Researcher: The target is a LysM domain protein from Lactobacillales, possibly just one domain of it: MTPAATTQASTTTTATAATTSSSKEWIAQKESGGSYTATNGQLIGRYQLSASYLNGDYSAANQEKVADQYVTSRYGSWDAAKSFWLSNGWY

The starting binder is a nanobody, numbered sequentially along its chain: QVQLVQSGGGLVQAGGSLRLSCAASVRISSNYDMGWYRQAPGKQRELVADITSDGRTGYADSGKGRFTISRDNAKNTVYLQMNRLKPEDTAVYYCHAMDVSNLTDTAWGQGTQVTVSS

Computed backbone of the complex, before any changes:
Amino acid sequence: MTPAATTQASTTTTATAATTSSSKEWIAQKESGGSYTATNGQLIGRYQLSASYLNGDYSAANQEKVADQYVTSRYGSWDAAKSFWLSNGWY
Amino acid sequence: QVQLVQSGGGLVQAGGSLRLSCAASVRISSNYDMGWYRQAPGKQRELVADITSDGRTGYADSGKGRFTISRDNAKNTVYLQMNRLKPEDTAVYYCHAMDVSNLTDTAWGQGTQVTVSS
Repeated sequence: MTPAATTQASTTTTATAATTSSSKEWIAQKESGGSYTATNGQLIGRYQLSASYLNGDYSAANQEKVADQYVTSRYGSWDAAKSFWLSNGWY
Repeated sequence: QVQLVQSGGGLVQAGGSLRLSCAASVRISSNYDMGWYRQAPGKQRELVADITSDGRTGYADSGKGRFTISRDNAKNTVYLQMNRLKPEDTAVYYCHAMDVSNLTDTAWGQGTQVTVSS
């Protein structure tokens, strides 16, 4: 039978994975397929940020922080960043 | 620390052209991404065009094909050439610099009015 027990595990994770901006996740998928380890020349990680922006710290946590800073400083929001990406093929 | 001084702008008839300039007080060549933004009354400020420290350019749909951003590193100056201007381009235009090694270290120019009459 369909086990009712598996529904309990899913309730513990109603959490927070859904808190990521949909435009941020869209860009991550376009840039790297979501991979923190993707590289393309000087472009590093999940958001394909310039290595210089990361200042030698390629950890997932720093990639998340620097991506938010980059987008905020440059576009103001991830929604605006996505619009720019659609127009240019990069952000 | 970085000070950006804008020039150009003004009133122009629809279909006309303007060139905006943005001169920096310090060397901006390989360390800064530069951009032009605009804000019309009652609207949020929006990115119009940018040029990265390594020379890559991008444009918002609103100006794509009509606007050209460029940089003259010898003069420490960034330009926005705006052609075939429309009344919808009327806004205050701002130059922006972002330090590529500290992305929260940013500077804005003072703003310049562009008014396109029909």

How does it sit on the target?

Modeller: It finds no dependable placement. All structures and outcomes here are computed by a predictive model, and none is measured.

Researcher: How does the binder mutant Gly58 to Trp compare with the start?

Modeller: Its predicted affinity falls short. This puts a bulky ring in CDR2, but neither version settles on the target, so contacts cannot say why.

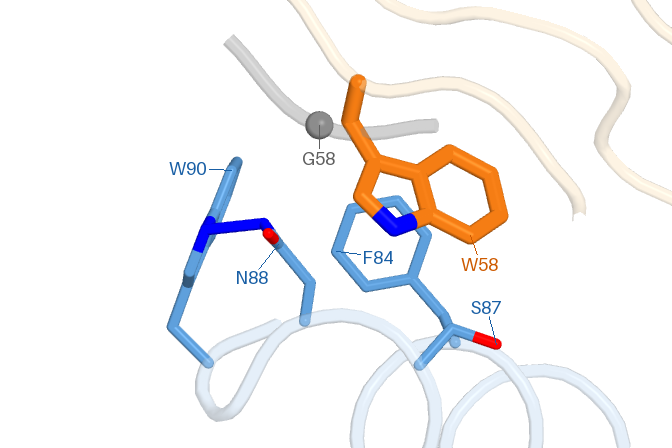
Gly58 to Trp near target Phe84, Ser87, Asn88 and Trp90, with the old side chain gray, the new one orange and target residues blue. Only one of the repeated predictions is pictured each time, with dashes for its possible hydrogen bonds; some don't hold up in repeat predictions, and the text doesn't count them.

Researcher: Is Asp105 to Asn better, worse or equivalent?

Modeller: A far better binder, as predicted, and it becomes the working design. The nanobody now has a defined placement, yet Asn105, in CDR3, makes no lasting target contact. Removing the negative charge may help indirectly, perhaps through the loop's shape.

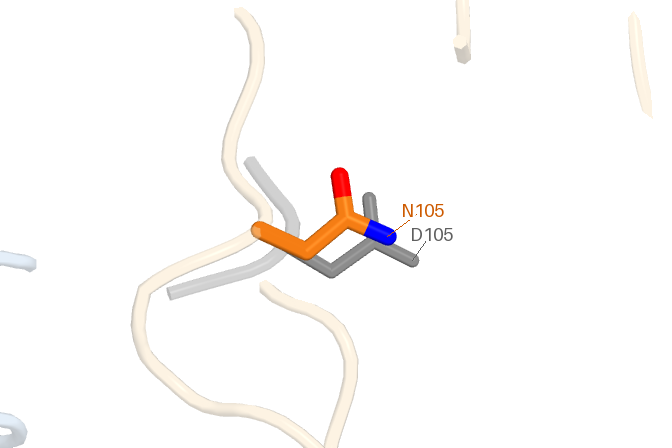
Asp105 to Asn, with no target residue close enough to draw.

Researcher: What happens with Met98 to Ile?

Modeller: Predicted binding decreases. In CDR3, the flexible methionine lies against target Tyr53, Tyr70, Ser73 and Arg74, while the shorter, branched isoleucine reaches only the last two. Despite new packing elsewhere, binder Asp50 loses its salt bridge to target Arg74, and binder His96 its hydrogen bond to the target's Ser73 backbone.

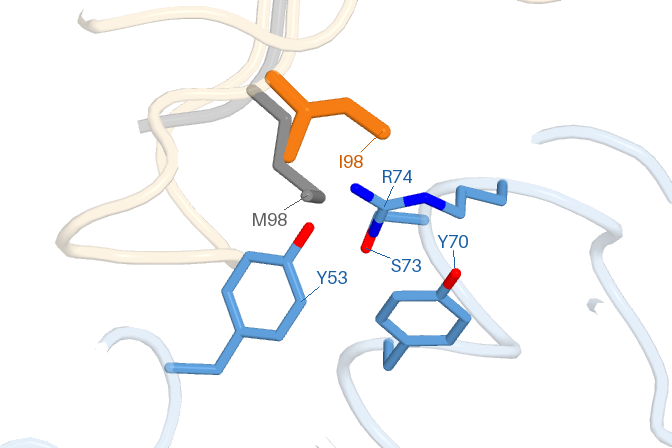
Met98 to Ile beside target Tyr53, Tyr70, Ser73 and Arg74.

Researcher: How do Asp50 to Asn, Leu103 to Met and Thr106 to Ala compare together?

Modeller: They fall far short of the working design in predicted affinity. Neutral Asn50, in CDR2, cannot keep the salt bridge to target Arg74. In CDR3, Met103 retains target Tyr53 and Tyr70 but gives up leucine's packing with Gln69 and backbone hydrogen bond to Ser73. Ala106 loses a faint touch on target Ser73. No single substitution can be blamed.

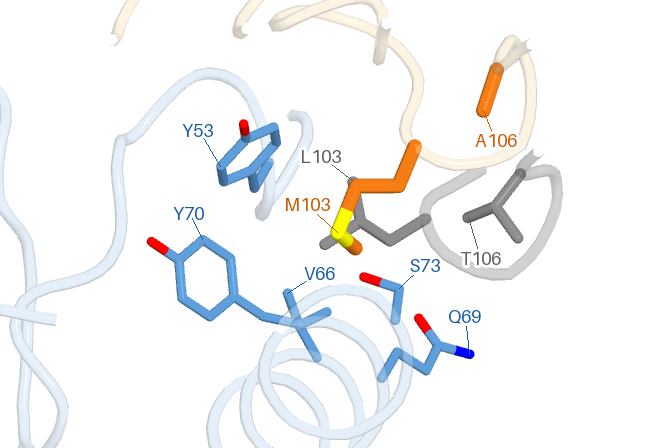
Leu103 to Met and Thr106 to Ala, with target Tyr53, Val66, Gln69, Tyr70 and Ser73.

Researcher: What is the verdict on Tyr59 to Trp, Val100 to Ala and Thr104 to Asp combined?

Modeller: A far worse binder by prediction, with no reliable placement. Beforehand, Tyr59 in CDR2 grazes target Trp90, while in CDR3 Val100 rests on target Tyr53 and Thr104 on target Gln69. Shrinking one packing residue and charging another could both cost, but this mutant cannot separate the three effects.

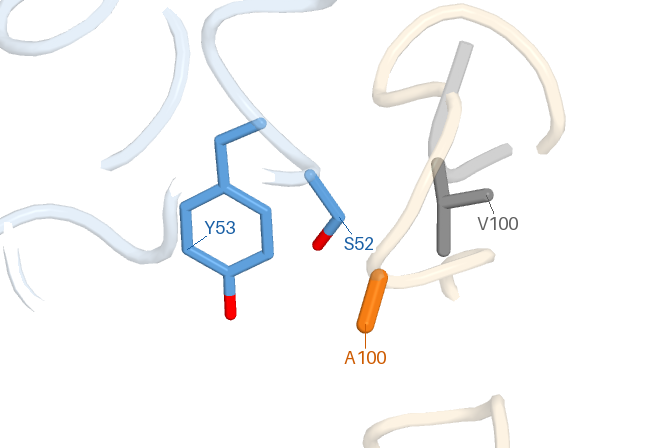
Val100 to Ala near target Ser52 and Tyr53.

Researcher: What does Tyr59 to Arg do?

Modeller: Predicted binding drops sharply, and the placement becomes uncertain. Tyrosine's light contact with target Trp90 seems too small to explain that. Its ring may instead support the binder's own structure.

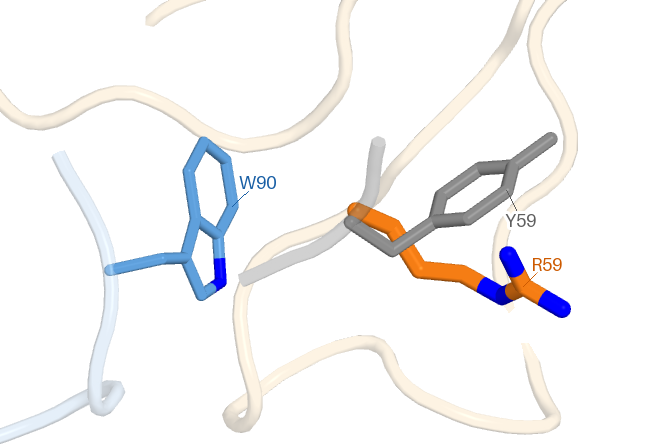
Tyr59 to Arg, laid onto the earlier design's pose, near target Trp90.

Researcher: How does Leu103 to Pro measure up?

Modeller: It is predicted to fall far behind. Proline keeps leucine's contacts with target Tyr53, Gln69 and Tyr70, and even the backbone hydrogen bond to Ser73, so these do not explain the loss. Binder Val100 leaves target Tyr53 and bonds through its backbone to Ser52, suggesting that the rigid proline reshapes CDR3.

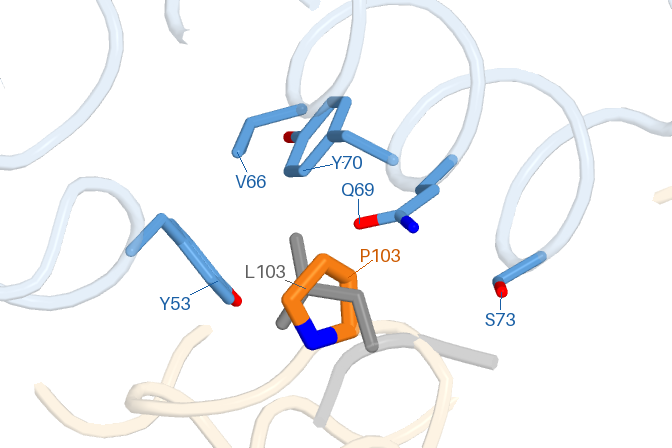
Leu103 to Pro among target Tyr53, Val66, Gln69, Tyr70 and Ser73.

Researcher: Is Tyr59 to Trp alone better, worse or equivalent?

Modeller: Far worse in the prediction, with no settled placement, so it could by itself account for the earlier triple mutant's result. Another aromatic ring apparently cannot stand in for tyrosine, whose size or hydroxyl may matter more than its brush with target Trp90.

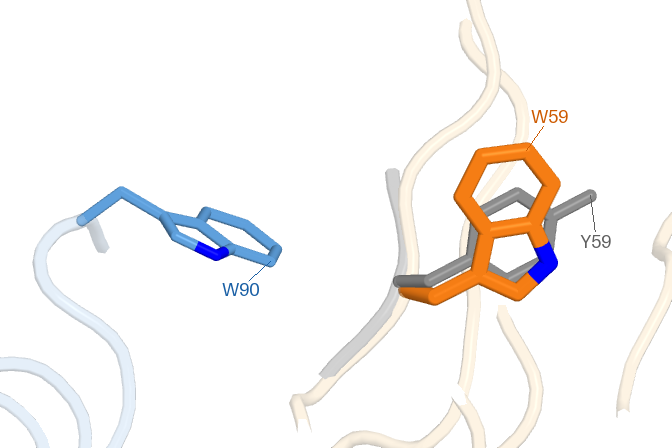
Tyr59 to Trp, laid onto the earlier design's pose, near target Trp90.

Researcher: What happens with Met98 to Leu?

Modeller: Computed binding falls steeply, and the model can no longer place the nanobody reliably. Leucine is hydrophobic too, but branched like isoleucine. In this design, methionine's slender chain seems to fit best among target Tyr53, Tyr70, Ser73 and Arg74.

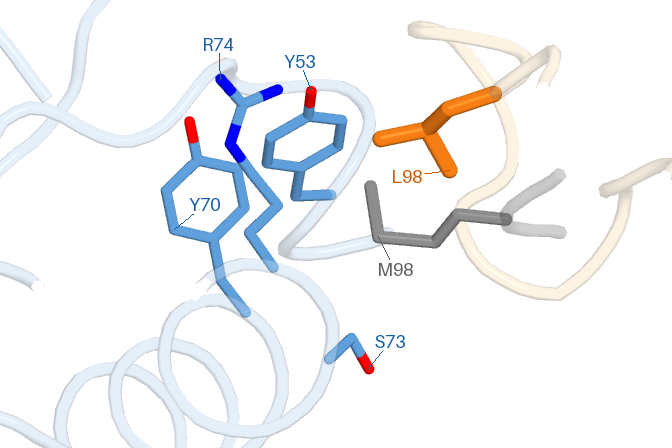
Met98 to Leu beside target Tyr53, Tyr70, Ser73 and Arg74.

Researcher: How does Leu103 to Phe compare?

Modeller: Its predicted affinity is far lower. The ring adds target Val66 to leucine's packing partners, but the backbone hydrogen bond to target Ser73 goes. Binder His96 and Met98 also lose that serine, and binder Val100 stops packing against target Tyr53. The extra bulk may displace the loop.

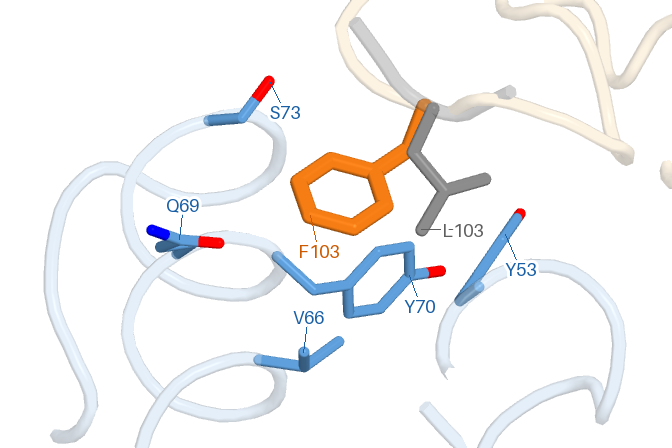
Leu103 to Phe, with the old binder laid onto the new pose, among target Tyr53, Val66, Gln69, Tyr70 and Ser73.

Researcher: How would you rate Thr106 to Gln?

Modeller: A much worse binder, the model predicts. Threonine only skims target Ser73, and the longer glutamine hydrogen-bonds to it. But binder His96, Met98 and Leu103 all lose their hold on that serine, so the new bond seems to come at their expense.

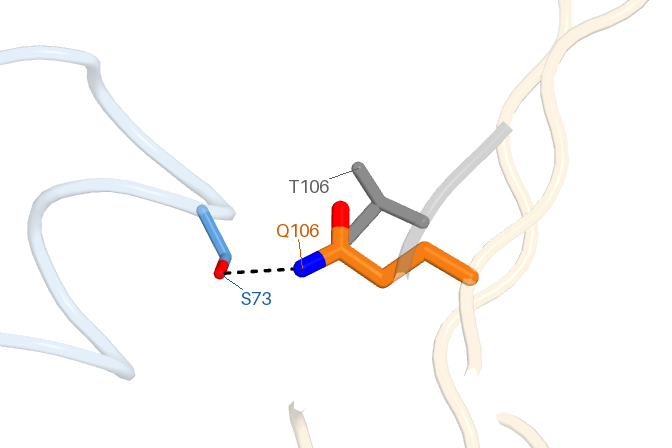
Thr106 to Gln beside target Ser73.

Researcher: What follows from Asp50 to Trp, Val100 to Tyr and Leu103 to Ser together?

Modeller: Predicted binding decreases greatly. Trp50 trades the salt bridge for packing against target Arg74, Phe84 and Trp90. Tyr100 swaps valine's packing for backbone hydrogen bonds to target Ser52 and Tyr53. Small, polar Ser103 loses target Gln69, and binder His96 and Met98 lose target Ser73. The cost cannot be divided among the substitutions.

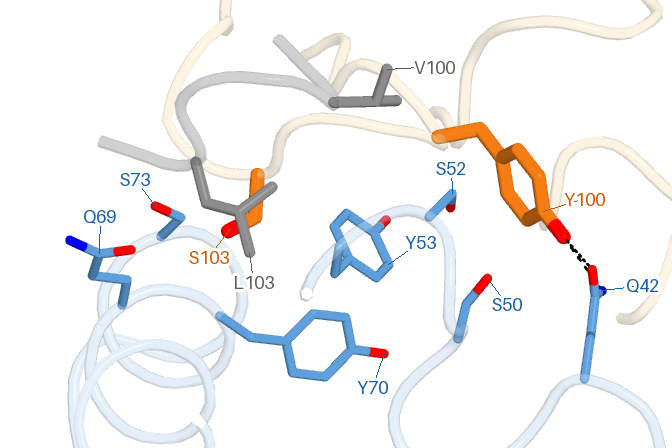
Leu103 to Ser and Val100 to Tyr, with target Gln42, Ser50, Ser52, Tyr53, Gln69, Tyr70 and Ser73.

Researcher: How do Asn31 to Phe, Gly58 to Arg and Met98 to Ile compare as a set?

Modeller: They outperform the working design in predicted affinity, and all three carry forward. Where Gly58 hardly reaches target Trp90, arginine lies against it and hydrogen-bonds to target Tyr70 and the Tyr91 backbone, despite the nearby positive charge of target Arg74. Position 31, in CDR1, has no stable contact before or after. Ile98 again loses both target tyrosines, and the binder's Asp50 salt bridge and its His96 and Leu103 hydrogen bonds go. Since Ile98 alone hurts, Arg58 is a plausible source of the gain, but no mutant isolates it.

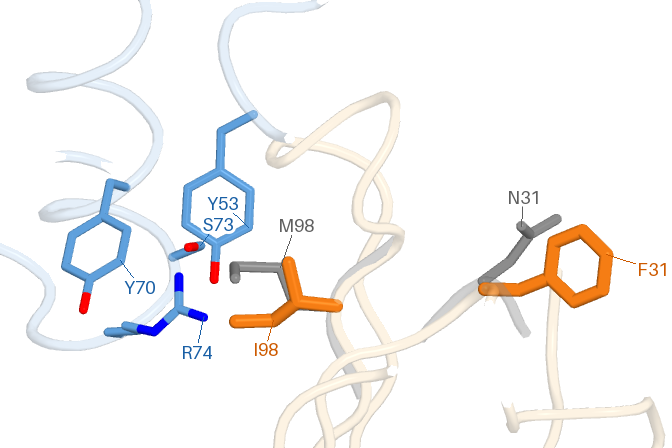
Met98 to Ile and Asn31 to Phe, with target Tyr53, Tyr70, Ser73 and Arg74.

Researcher: Is Asn102 to Asp better, worse or equivalent?

Modeller: About equivalent in the prediction, so Asn102 stays. Neither side chain at this CDR3 position engages the target consistently, which may be why the added charge matters little.

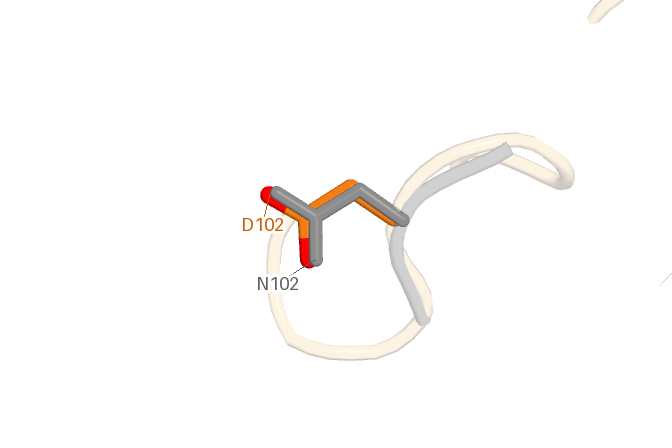
Asn102 to Asp, with no target residue near enough to show.

Researcher: What does Asp99 to Leu do?

Modeller: Predicted binding increases, and the substitution joins the working design. Neither residue holds a target contact, but neighboring binder Val100 now also packs against target Ser52. Replacing the charge with a hydrophobic side chain may adjust how CDR3 lies.

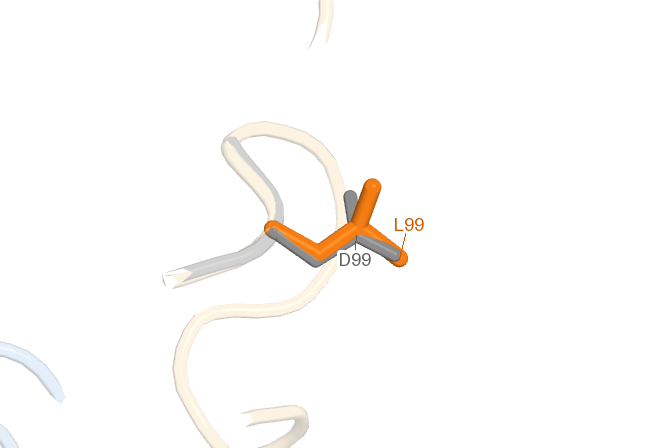
Asp99 to Leu, with no target residue within drawing range.

Researcher: How does Leu103 to Tyr compare?

Modeller: It falls far short in predicted affinity and has no trustworthy placement. Leucine nestles against target Tyr53, Gln69 and Tyr70. With smaller, more flexible and aromatic replacements all faring badly, some in combinations, that spot seems to favor leucine's particular shape.

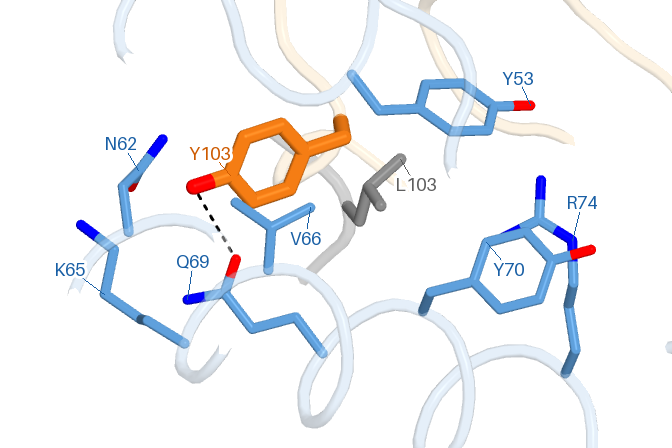
Leu103 to Tyr among target Tyr53, Asn62, Lys65, Val66, Gln69, Tyr70 and Arg74.

Researcher: What is the verdict on Asp33 to Val?

Modeller: A far worse binder by prediction, again without a clear placement. Asp33, in CDR1, packs against and hydrogen-bonds to target Tyr53, and forms a salt bridge with target Arg74. Valine's side chain can make neither polar interaction, which probably removes an anchor.

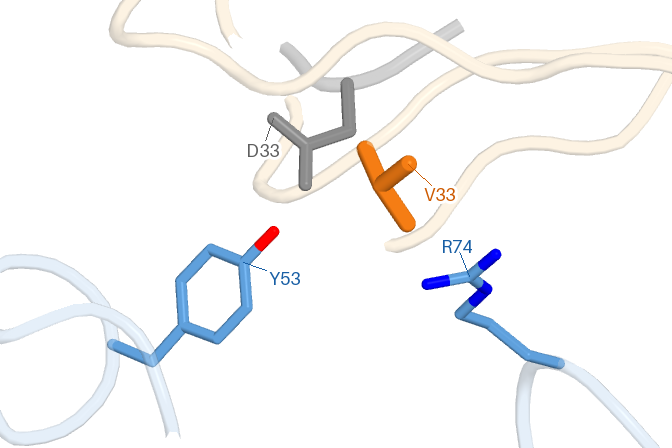
Asp33 to Val beside target Tyr53 and Arg74.

Researcher: Which design is best overall?

Modeller: The one carrying Asn31 to Phe, Gly58 to Arg, Met98 to Ile, Asp99 to Leu and Asp105 to Asn. It is predicted to bind far better than the start, with a well-defined interface: QVQLVQSGGGLVQAGGSLRLSCAASVRISSFYDMGWYRQAPGKQRELVADITSDGRTRYADSGKGRFTISRDNAKNTVYLQMNRLKPEDTAVYYCHAILVSNLTNTAWGQGTQVTVSS

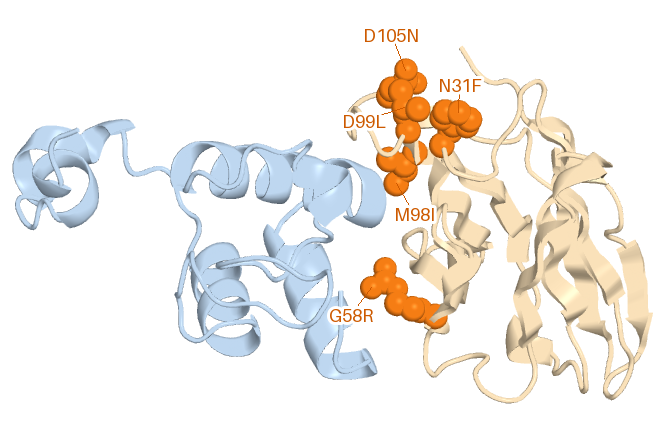
The final complex, with the target pale blue, the binder pale orange and side chains that differ from the start as orange spheres.

Researcher: What does this target want from a binder?

Modeller: The predictions favor covering its largely helical, aromatic surface while pairing Arg74 with an acidic side chain, here binder Asp33. In CDR3, they favor medium-sized hydrophobic residues: Leu103 against target Tyr53, Gln69 and Tyr70, Val100 against target Ser52 and Tyr53, and Ile98 against target Ser73 and Arg74, though isoleucine comes out ahead only alongside Phe31 and Arg58. That long, hydrogen-bonding arginine reaches target Tyr70, Trp90 and Tyr91.

The framework contributes too, with binder Tyr37 meeting target Arg74 and binder Leu47 lying against target Tyr75, Phe84 and Trp90. Away from direct contact, uncharged Leu99 and Asn105 are preferred to aspartate.

On the binder, the predictions argue against removing the acid at 33, replacing Tyr59, putting leucine at 98 or a ring at 103, and adding a hydrogen bond at 106 that costs its neighbors their contacts.